# Antibody Fv variants against 5-carboxymethyl-2-hydroxymuconate isomerase

The target is 5-carboxymethyl-2-hydroxymuconate isomerase from Pseudomonadota: MPHLNLEYSDNLPALNVDVLLLRLNHALVGSGQFADEADIKSRAQAFQHYRVGIAPGERAFVHVRLAILGGRSVEVKQQLSNSLLEVLREATTEHTGVDLQLCVEVLDIEREPYAKLRLPG

The starting Fv, with heavy and light chains each numbered sequentially: VH: QVQLVQSGAEVKKPGSSVKVSCKASGGSISDYMIHWVRQAPGQGLEWMGGIFLFLDKIDYNQRFKGRVTITADESTSTAYMELSSLRSEDTAVYYCARNKALVSIQGAFFYWGQGTLVTVSS VL: DIVMTQTPLSLSVTPGQPASISCRSSQSVQKNPHFQFLHWYLQKPGQSPQLLIYFNKRRASGVPDRFSGSGSGTDFTLKISRVEAEDVGVYYCMQSIQLPFTFGQGTKLEIK

Here is the predicted structure of the unmutated complex.
Amino acid sequence: MPHLNLEYSDNLPALNVDVLLLRLNHALVGSGQFADEADIKSRAQAFQHYRVGIAPGERAFVHVRLAILGGRSVEVKQQLSNSLLEVLREATTEHTGVDLQLCVEVLDIEREPYAKLRLPG
Amino acid sequence: QVQLVQSGAEVKKPGSSVKVSCKASGGSISDYMIHWVRQAPGQGLEWMGGIFLFLDKIDYNQRFKGRVTITADESTSTAYMELSSLRSEDTAVYYCARNKALVSIQGAFFYWGQGTLVTVSS
Amino acid sequence: DIVMTQTPLSLSVTPGQPASISCRSSQSVQKNPHFQFLHWYLQKPGQSPQLLIYFNKRRASGVPDRFSGSGSGTDFTLKISRVEAEDVGVYYCMQSIQLPFTFGQGTKLEIK
């Protein structure tokens, strides 16, 4: 079941986090890897206190962590990470003049101990 | 390369309507908010509204109170602004404008159309 | 609506001299400690507006470094360190913190 965490330095004013989360979820739906779009759960946190390296200058980061049930190939995970990275790239084009790092990691959720219950409203 | 190309100048009578088009290139029109801004002769800039198809969201400046209709056609990559019940004070240049980043809805307007002069006279 | 007030409304400057344009908002345009939702545009004679400065401090592509923005909250200044002939036109500030987006009245810059 997909869990997406978006973490970023809060020096990125053009980044509308609610729109970005929806764009990231659309990319996951478009991958064809997740049968039910409602299973995709994303969340974000801005960091007021952060540091990128040791050198002076304005630096920033945007980091996506996607956790999915294990069993997908490395190729599929790379397709997922590349798609999400492209969303991050397109979402940050208004932050020129900032040394910006965009990262996506894909992690496996161990299947057997994973528990889920859906309570329809 | 992003370009916003607007329809040509129009001369209209009071009480009629006008529909200005804004054709976008260099990206899907649904991926960005398209804004409309007008400028009466010798006057400043006034935001009229915008459309963001990705969110199915249309925002209007309440000053125009139902006289403005903003639409877009993704298949032709064209946004439209229609102003009804025209008055002489609606004589202005009408601009479309766009943000640069995919998720930017509170950002600056990086791209502007060439403007469309609408003249309202008897 | 947030009212944006520019001063002066007209400015005549000798080439090579500095110029300064003030923009004051009726409410804060700061959402967090890092950023001001305040932008500057130049409209040269007969042209569409063009972006100069966004989020108060960032220069748009192709904008010379003689343009800079300063201020925070409700009080902002656009500075031109050395005015050139190509800088003639009307300068507008705009806030994008809340709808409707609103512009200042404009400041016309002319060469003396």

All structures and binding effects described here are computed, not measured.

1. With heavy Ala101 to Arg, predicted affinity falls sharply from that of the starting Fv, which remains the reference. Alanine, in CDR-H3, rests against target Ala91 and Glu94 and hydrogen-bonds to Glu94 through its backbone. The mutant has no reliable modelled pose, suggesting that arginine is too bulky here despite the acid nearby.

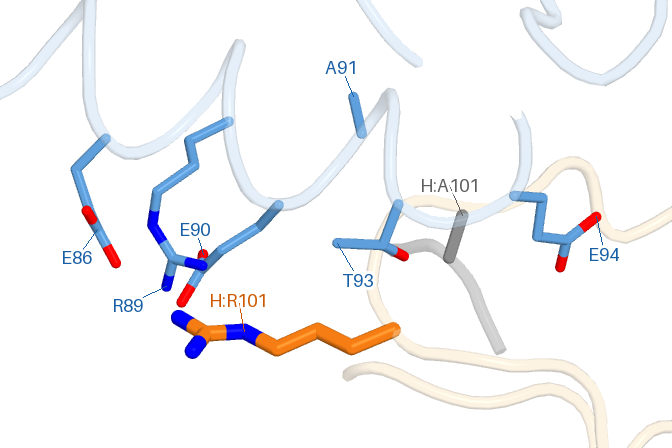
Heavy Ala101 to Arg, overlaid on the reference pose, with the old side chain gray, the new one orange, and target residues including Ala91 and Glu94 blue. These views use one predicted model apiece and draw its polar contacts as dashes; only those that persist from model to model count as bonds in the text.

2. In the presence of heavy Leu102 to Lys, modelled binding appears greatly enhanced. Leucine lies against target Arg23 and Glu90. Lysine keeps that packing and adds a salt bridge to Glu90, the probable source of the gain. New backbone hydrogen bonds also join it to Arg23, and heavy Val103 to target Asn16. This mutant becomes the reference.

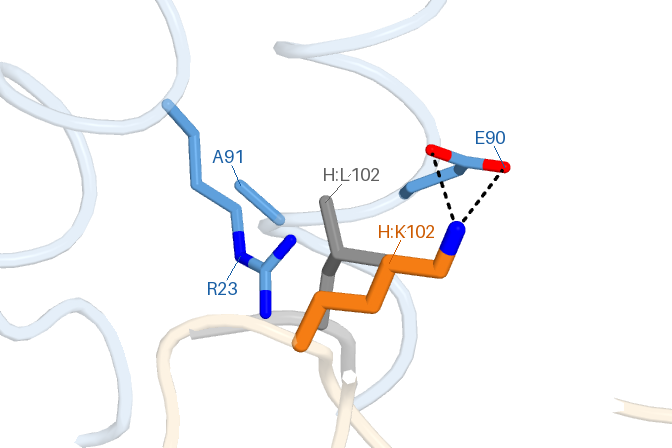
Heavy Leu102 to Lys beside target Arg23, Glu90 and Ala91.

3. Heavy Val103 to Thr likely leaves complex formation about the same. Valine sits against target Leu15, Val19, Leu20 and Ala91. Threonine, similar in shape, loses Leu15 but hydrogen-bonds to the Ala91 backbone, perhaps an even trade. The reference keeps valine.

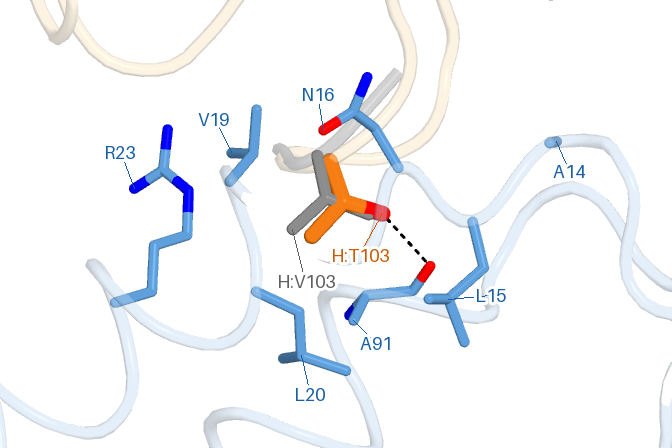
Heavy Val103 to Thr among target Leu15, Val19, Leu20 and Ala91.

4. With heavy Ser104 to Arg, computed affinity drops steeply. Serine hydrogen-bonds to target Glu94. Arginine could in principle pair with that acid, but the mutant cannot be placed with confidence, which may reflect a lack of room. Serine stays.

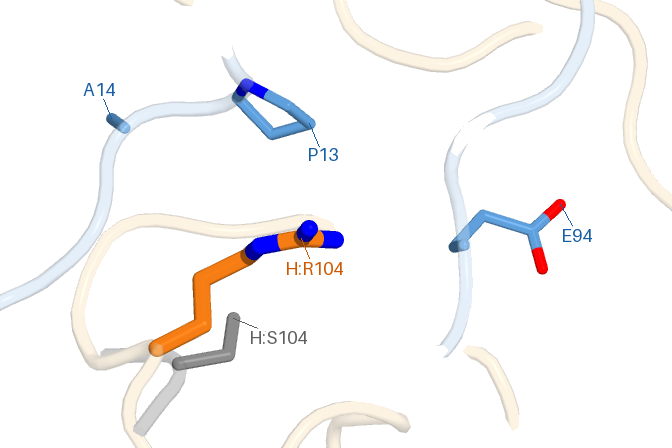
Heavy Ser104 to Arg near target Pro13, Ala14 and Glu94.

5. In the presence of heavy Lys102 to Glu, predicted binding appears greatly diminished. Lysine's salt bridge to target Glu90 cannot form, and no dependable pose emerges. Repulsion between the acids is a plausible cause, and lysine is retained.

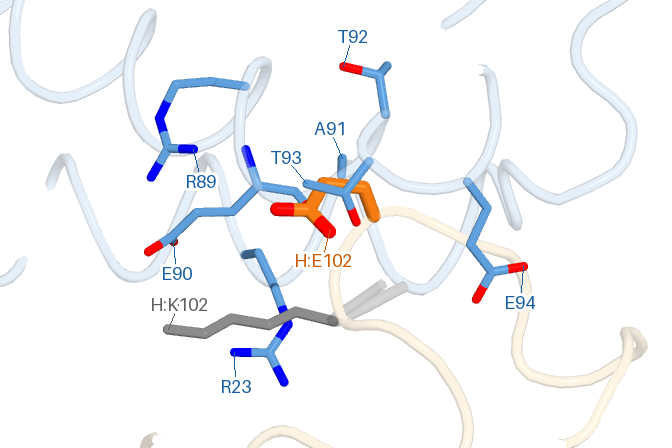
Heavy Lys102 to Glu, overlaid on the reference pose, near target Arg23 and Glu90.

6. Heavy Phe52 to Tyr together with heavy Lys100 to Asn likely has little effect on complex formation. Tyrosine still touches target Val19 and adds a hydrogen bond to Arg23. Asparagine stays against target Glu94 and trades packing on Thr93 for hydrogen bonds. Lost contacts elsewhere, including heavy Leu55 against Val19, may offset these additions. Neither change is kept.

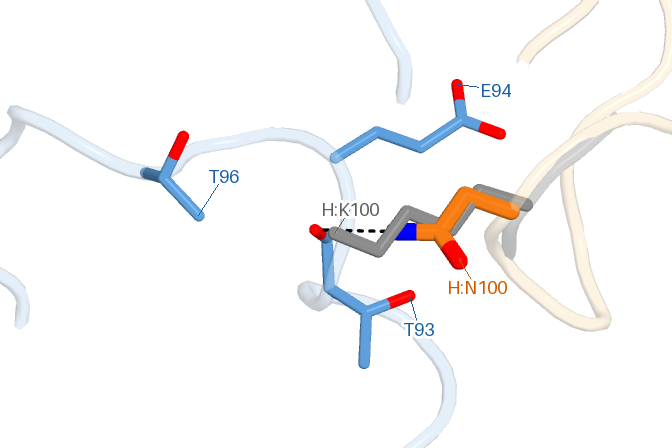
Heavy Lys100 to Asn beside target Thr93, Glu94 and Thr96.

7. With light Phe55 to Tyr, predicted affinity stays about where it was. Either ring lies against Pro13 and Ala14 in a target loop, and the added hydroxyl finds no partner on the target. The reference is unchanged.

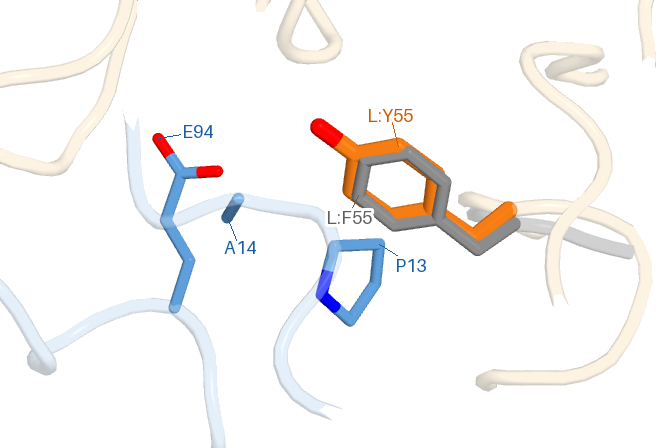
Light Phe55 to Tyr with target Pro13, Ala14 and Glu94.

8. In the presence of heavy Phe54 to Glu, modelled binding appears much weaker. This CDR-H2 ring covers Val19, Leu22, Arg23 and His26 along a target helix. The mutant lacks a reliable pose, presumably because a carboxylate cannot replace a broad nonpolar face, even near an arginine. Phenylalanine stays.

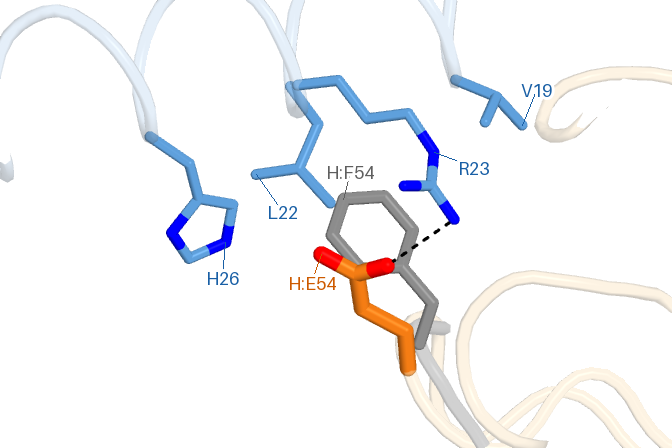
Heavy Phe54 to Glu facing target Val19, Leu22, Arg23 and His26.

9. Heavy Asp31 to Gly with light Phe55 to Tyr likely disfavors complex formation strongly. Aspartate holds target Arg23 by a salt bridge and a backbone hydrogen bond. Glycine hardly reaches it, and heavy Lys102 now lies close to the arginine's like charge. Since the tyrosine keeps its packing and is neutral alone in mutant 7, the loss points to removal of the aspartate. Both changes are dropped.

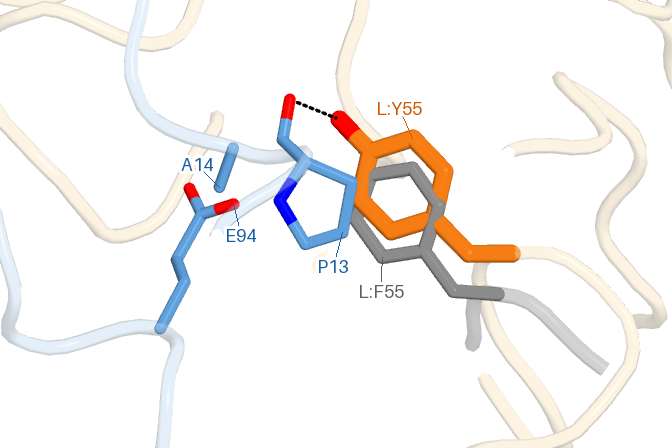
Light Phe55 to Tyr near target Pro13, Ala14 and Glu94.

10. With heavy Phe54 to Asn, computed affinity falls far below the reference, which stands. The ring's packing along the target helix again gives way to an uncertain pose. Asparagine is uncharged, so losing the large hydrophobic surface seems damaging enough in itself.

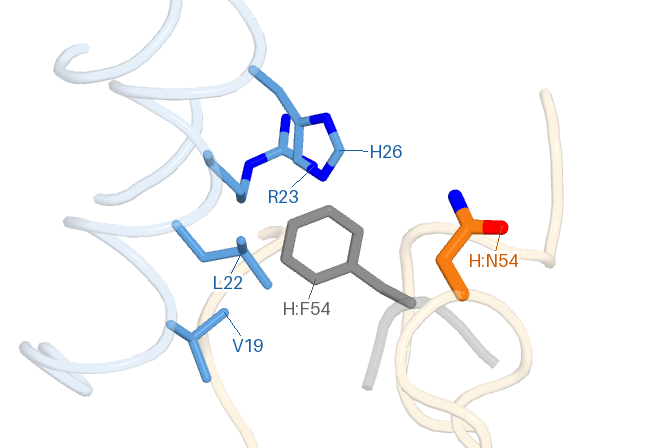
Heavy Phe54 to Asn beside target Val19, Leu22, Arg23 and His26.

11. In the presence of heavy Ala101 to Ser, predicted binding appears enhanced. Serine preserves the packing and backbone hydrogen bond to target Glu94 and also reaches Ala91, a contact alanine lacks in the current reference. A small increase in size may improve the fit where arginine is excessive. This mutant becomes the reference.

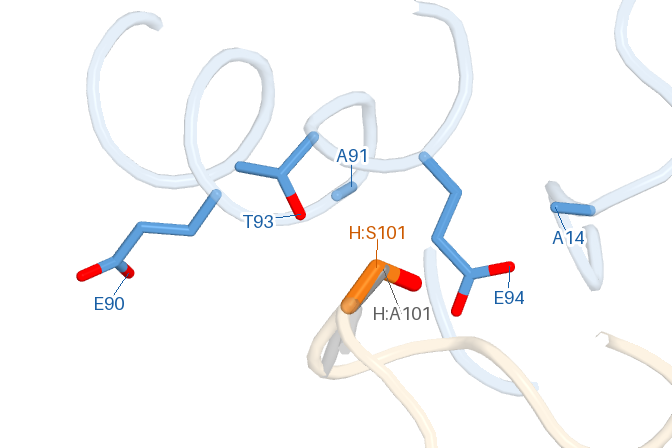
Heavy Ala101 to Ser near target Ala91, Thr93 and Glu94.

12. Light Phe35 to Ser with light Tyr54 to Pro likely favors complex formation. Phe35 lies across target Asp10, Asn11 and Pro13. Serine keeps the Pro13 contact and hydrogen-bonds to the Asp10 backbone, which light Asn32 now engages too. Proline, in the framework, gives up tyrosine's hydrogen bonds to target Glu94 and Thr96. A better polar fit around Asp10 may outweigh that loss, but neither change is tested alone. Both enter the reference.

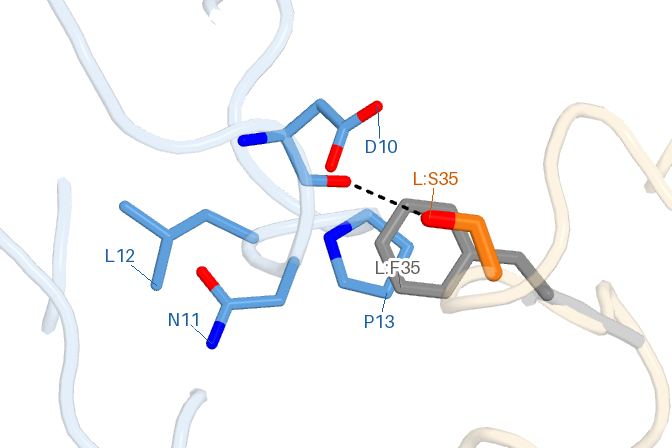
Light Phe35 to Ser beside target Asp10, Asn11 and Pro13.

13. With heavy Val103 to Phe and light His34 to Arg, predicted affinity falls. Phenylalanine leaves target Val19 and extends to Arg23, Val87 and Glu90, while arginine replaces packing on target Asp10 with a salt bridge. However, heavy Lys100 and Ser101 lose their backbone hydrogen bonds to target Glu94. Added bulk may displace CDR-H3, though the effects of the changes cannot be separated. Neither is kept.

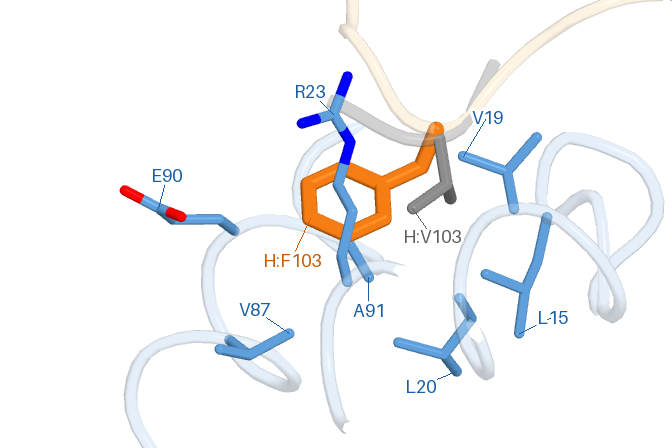
Heavy Val103 to Phe among target Leu20, Arg23, Val87, Glu90 and Ala91.

14. In the presence of heavy Lys102 to Glu and heavy Val103 to Phe, modelled binding appears severely diminished. Phenylalanine packs as in mutant 13, but glutamate only grazes the target, and the salt bridge to target Glu90 is gone. Mutant 5 suggests that the charge reversal could account for the loss by itself. The reference stands.

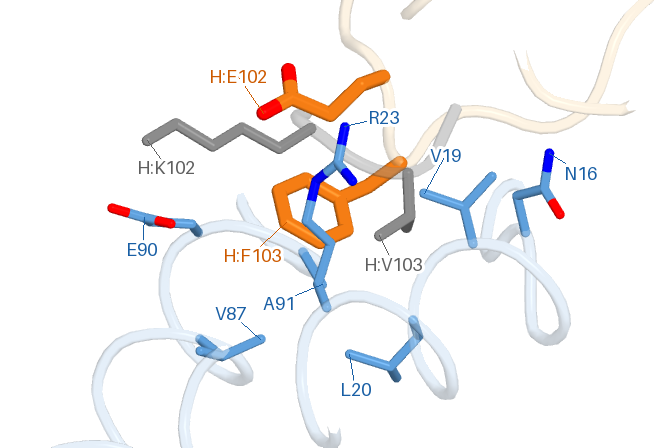
Heavy Lys102 to Glu and Val103 to Phe near target Val19, Arg23 and Glu90.

15. Heavy Phe54 to Arg likely disfavors complex formation by a wide margin. The ring's packing on the helix disappears, and a positive charge now sits close to target Arg23. Repulsion probably compounds the loss of hydrophobic contact inferred for glutamate and asparagine. Phenylalanine is retained.

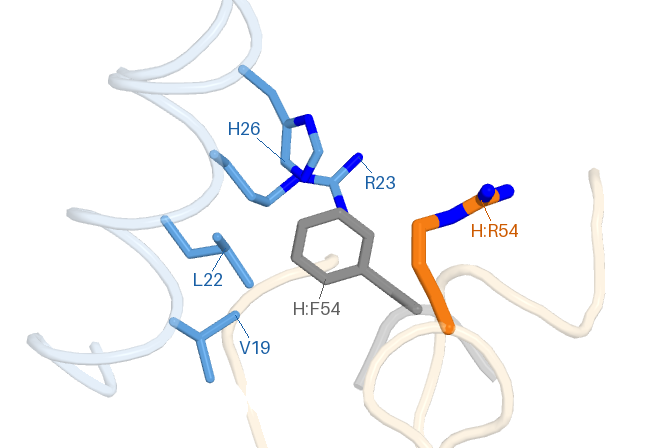
Heavy Phe54 to Arg with target Val19, Leu22, Arg23 and His26.

16. With heavy Phe52 to Leu and heavy Ser104 to Met, computed affinity falls steeply. Leucine fails to maintain the ring's contact with target Val19. Methionine lies against target Ala14 and Glu94 without serine's hydrogen bond, and heavy Phe54 loses touch with target His26. Either change or both could be responsible, and neither is carried forward.

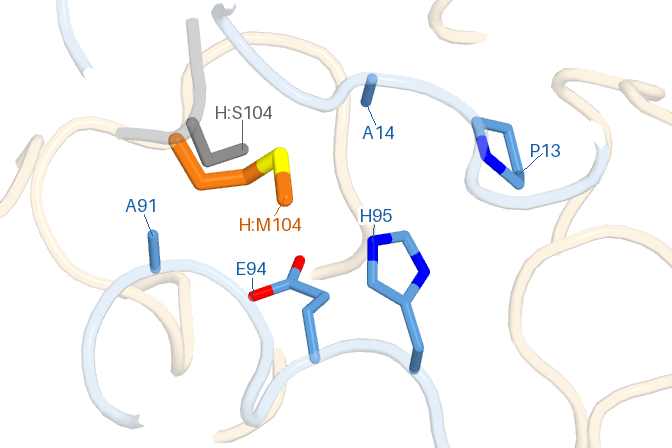
Heavy Ser104 to Met near target Ala14 and Glu94.

17. In the presence of heavy Asn99 to Pro, predicted binding appears essentially unaffected. Both residues only brush target Glu94. Nearby, heavy Ser101 gains a hydrogen bond to the target Ala91 backbone while heavy Ser104 loses its bond to Glu94, shifts that may cancel. The reference keeps asparagine.

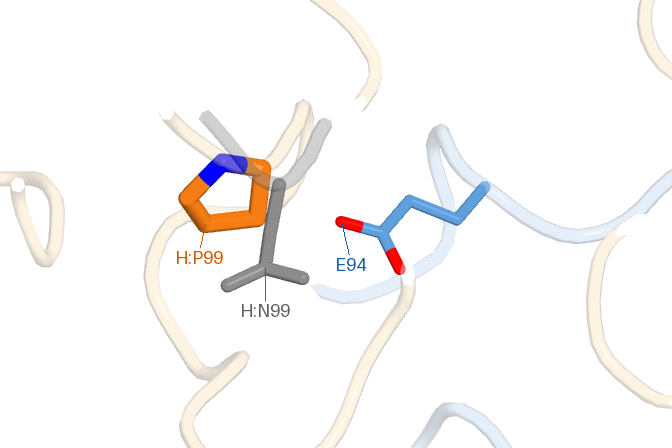
Heavy Asn99 to Pro beside target Glu94.

The best design overall is mutant 12, predicted to bind far better than the start and modelled with a confident interface. It carries heavy Ala101 to Ser, heavy Leu102 to Lys, light Phe35 to Ser and light Tyr54 to Pro.

Its sequence is: VH: QVQLVQSGAEVKKPGSSVKVSCKASGGSISDYMIHWVRQAPGQGLEWMGGIFLFLDKIDYNQRFKGRVTITADESTSTAYMELSSLRSEDTAVYYCARNKSKVSIQGAFFYWGQGTLVTVSS VL: DIVMTQTPLSLSVTPGQPASISCRSSQSVQKNPHSQFLHWYLQKPGQSPQLLIPFNKRRASGVPDRFSGSGSGTDFTLKISRVEAEDVGVYYCMQSIQLPFTFGQGTKLEIK

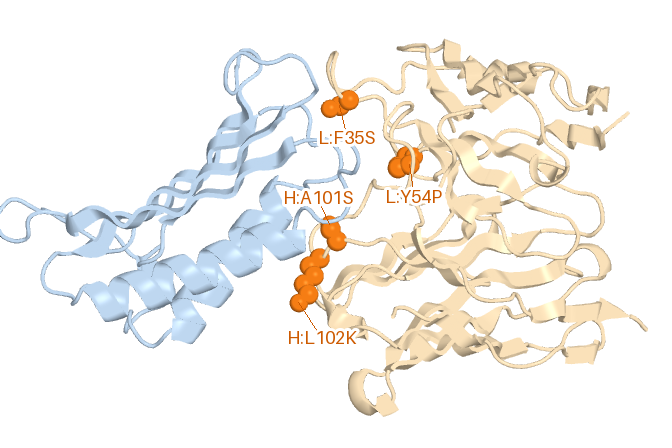
The final complex, with the target pale blue, the binder pale orange and side chains that differ from the start as orange spheres.

Against this target, the predictions favor hydrophobic packing flanked by matched charges. Heavy Phe54 covers the target helix from Val19 to His26, supported by an aromatic ring at heavy 52 and a compact valine or threonine at heavy 103. Heavy Asp31 pairs with target Arg23, and heavy Lys102 with target Glu90.

Near target Glu94, they favor small side chains, with serine at heavy 101 and 104. Along the target loop from Asp10 to Ala14, they accept phenylalanine or tyrosine at light 55 and favor light Ser35, tested only together with light Pro54. They disfavor polar or charged replacements for heavy Phe54, arginine at heavy 101 or 104, an acid at heavy 102 and removal of the acid at heavy 31. Phenylalanine at heavy 103 also warrants caution, although it is seen only alongside other changes.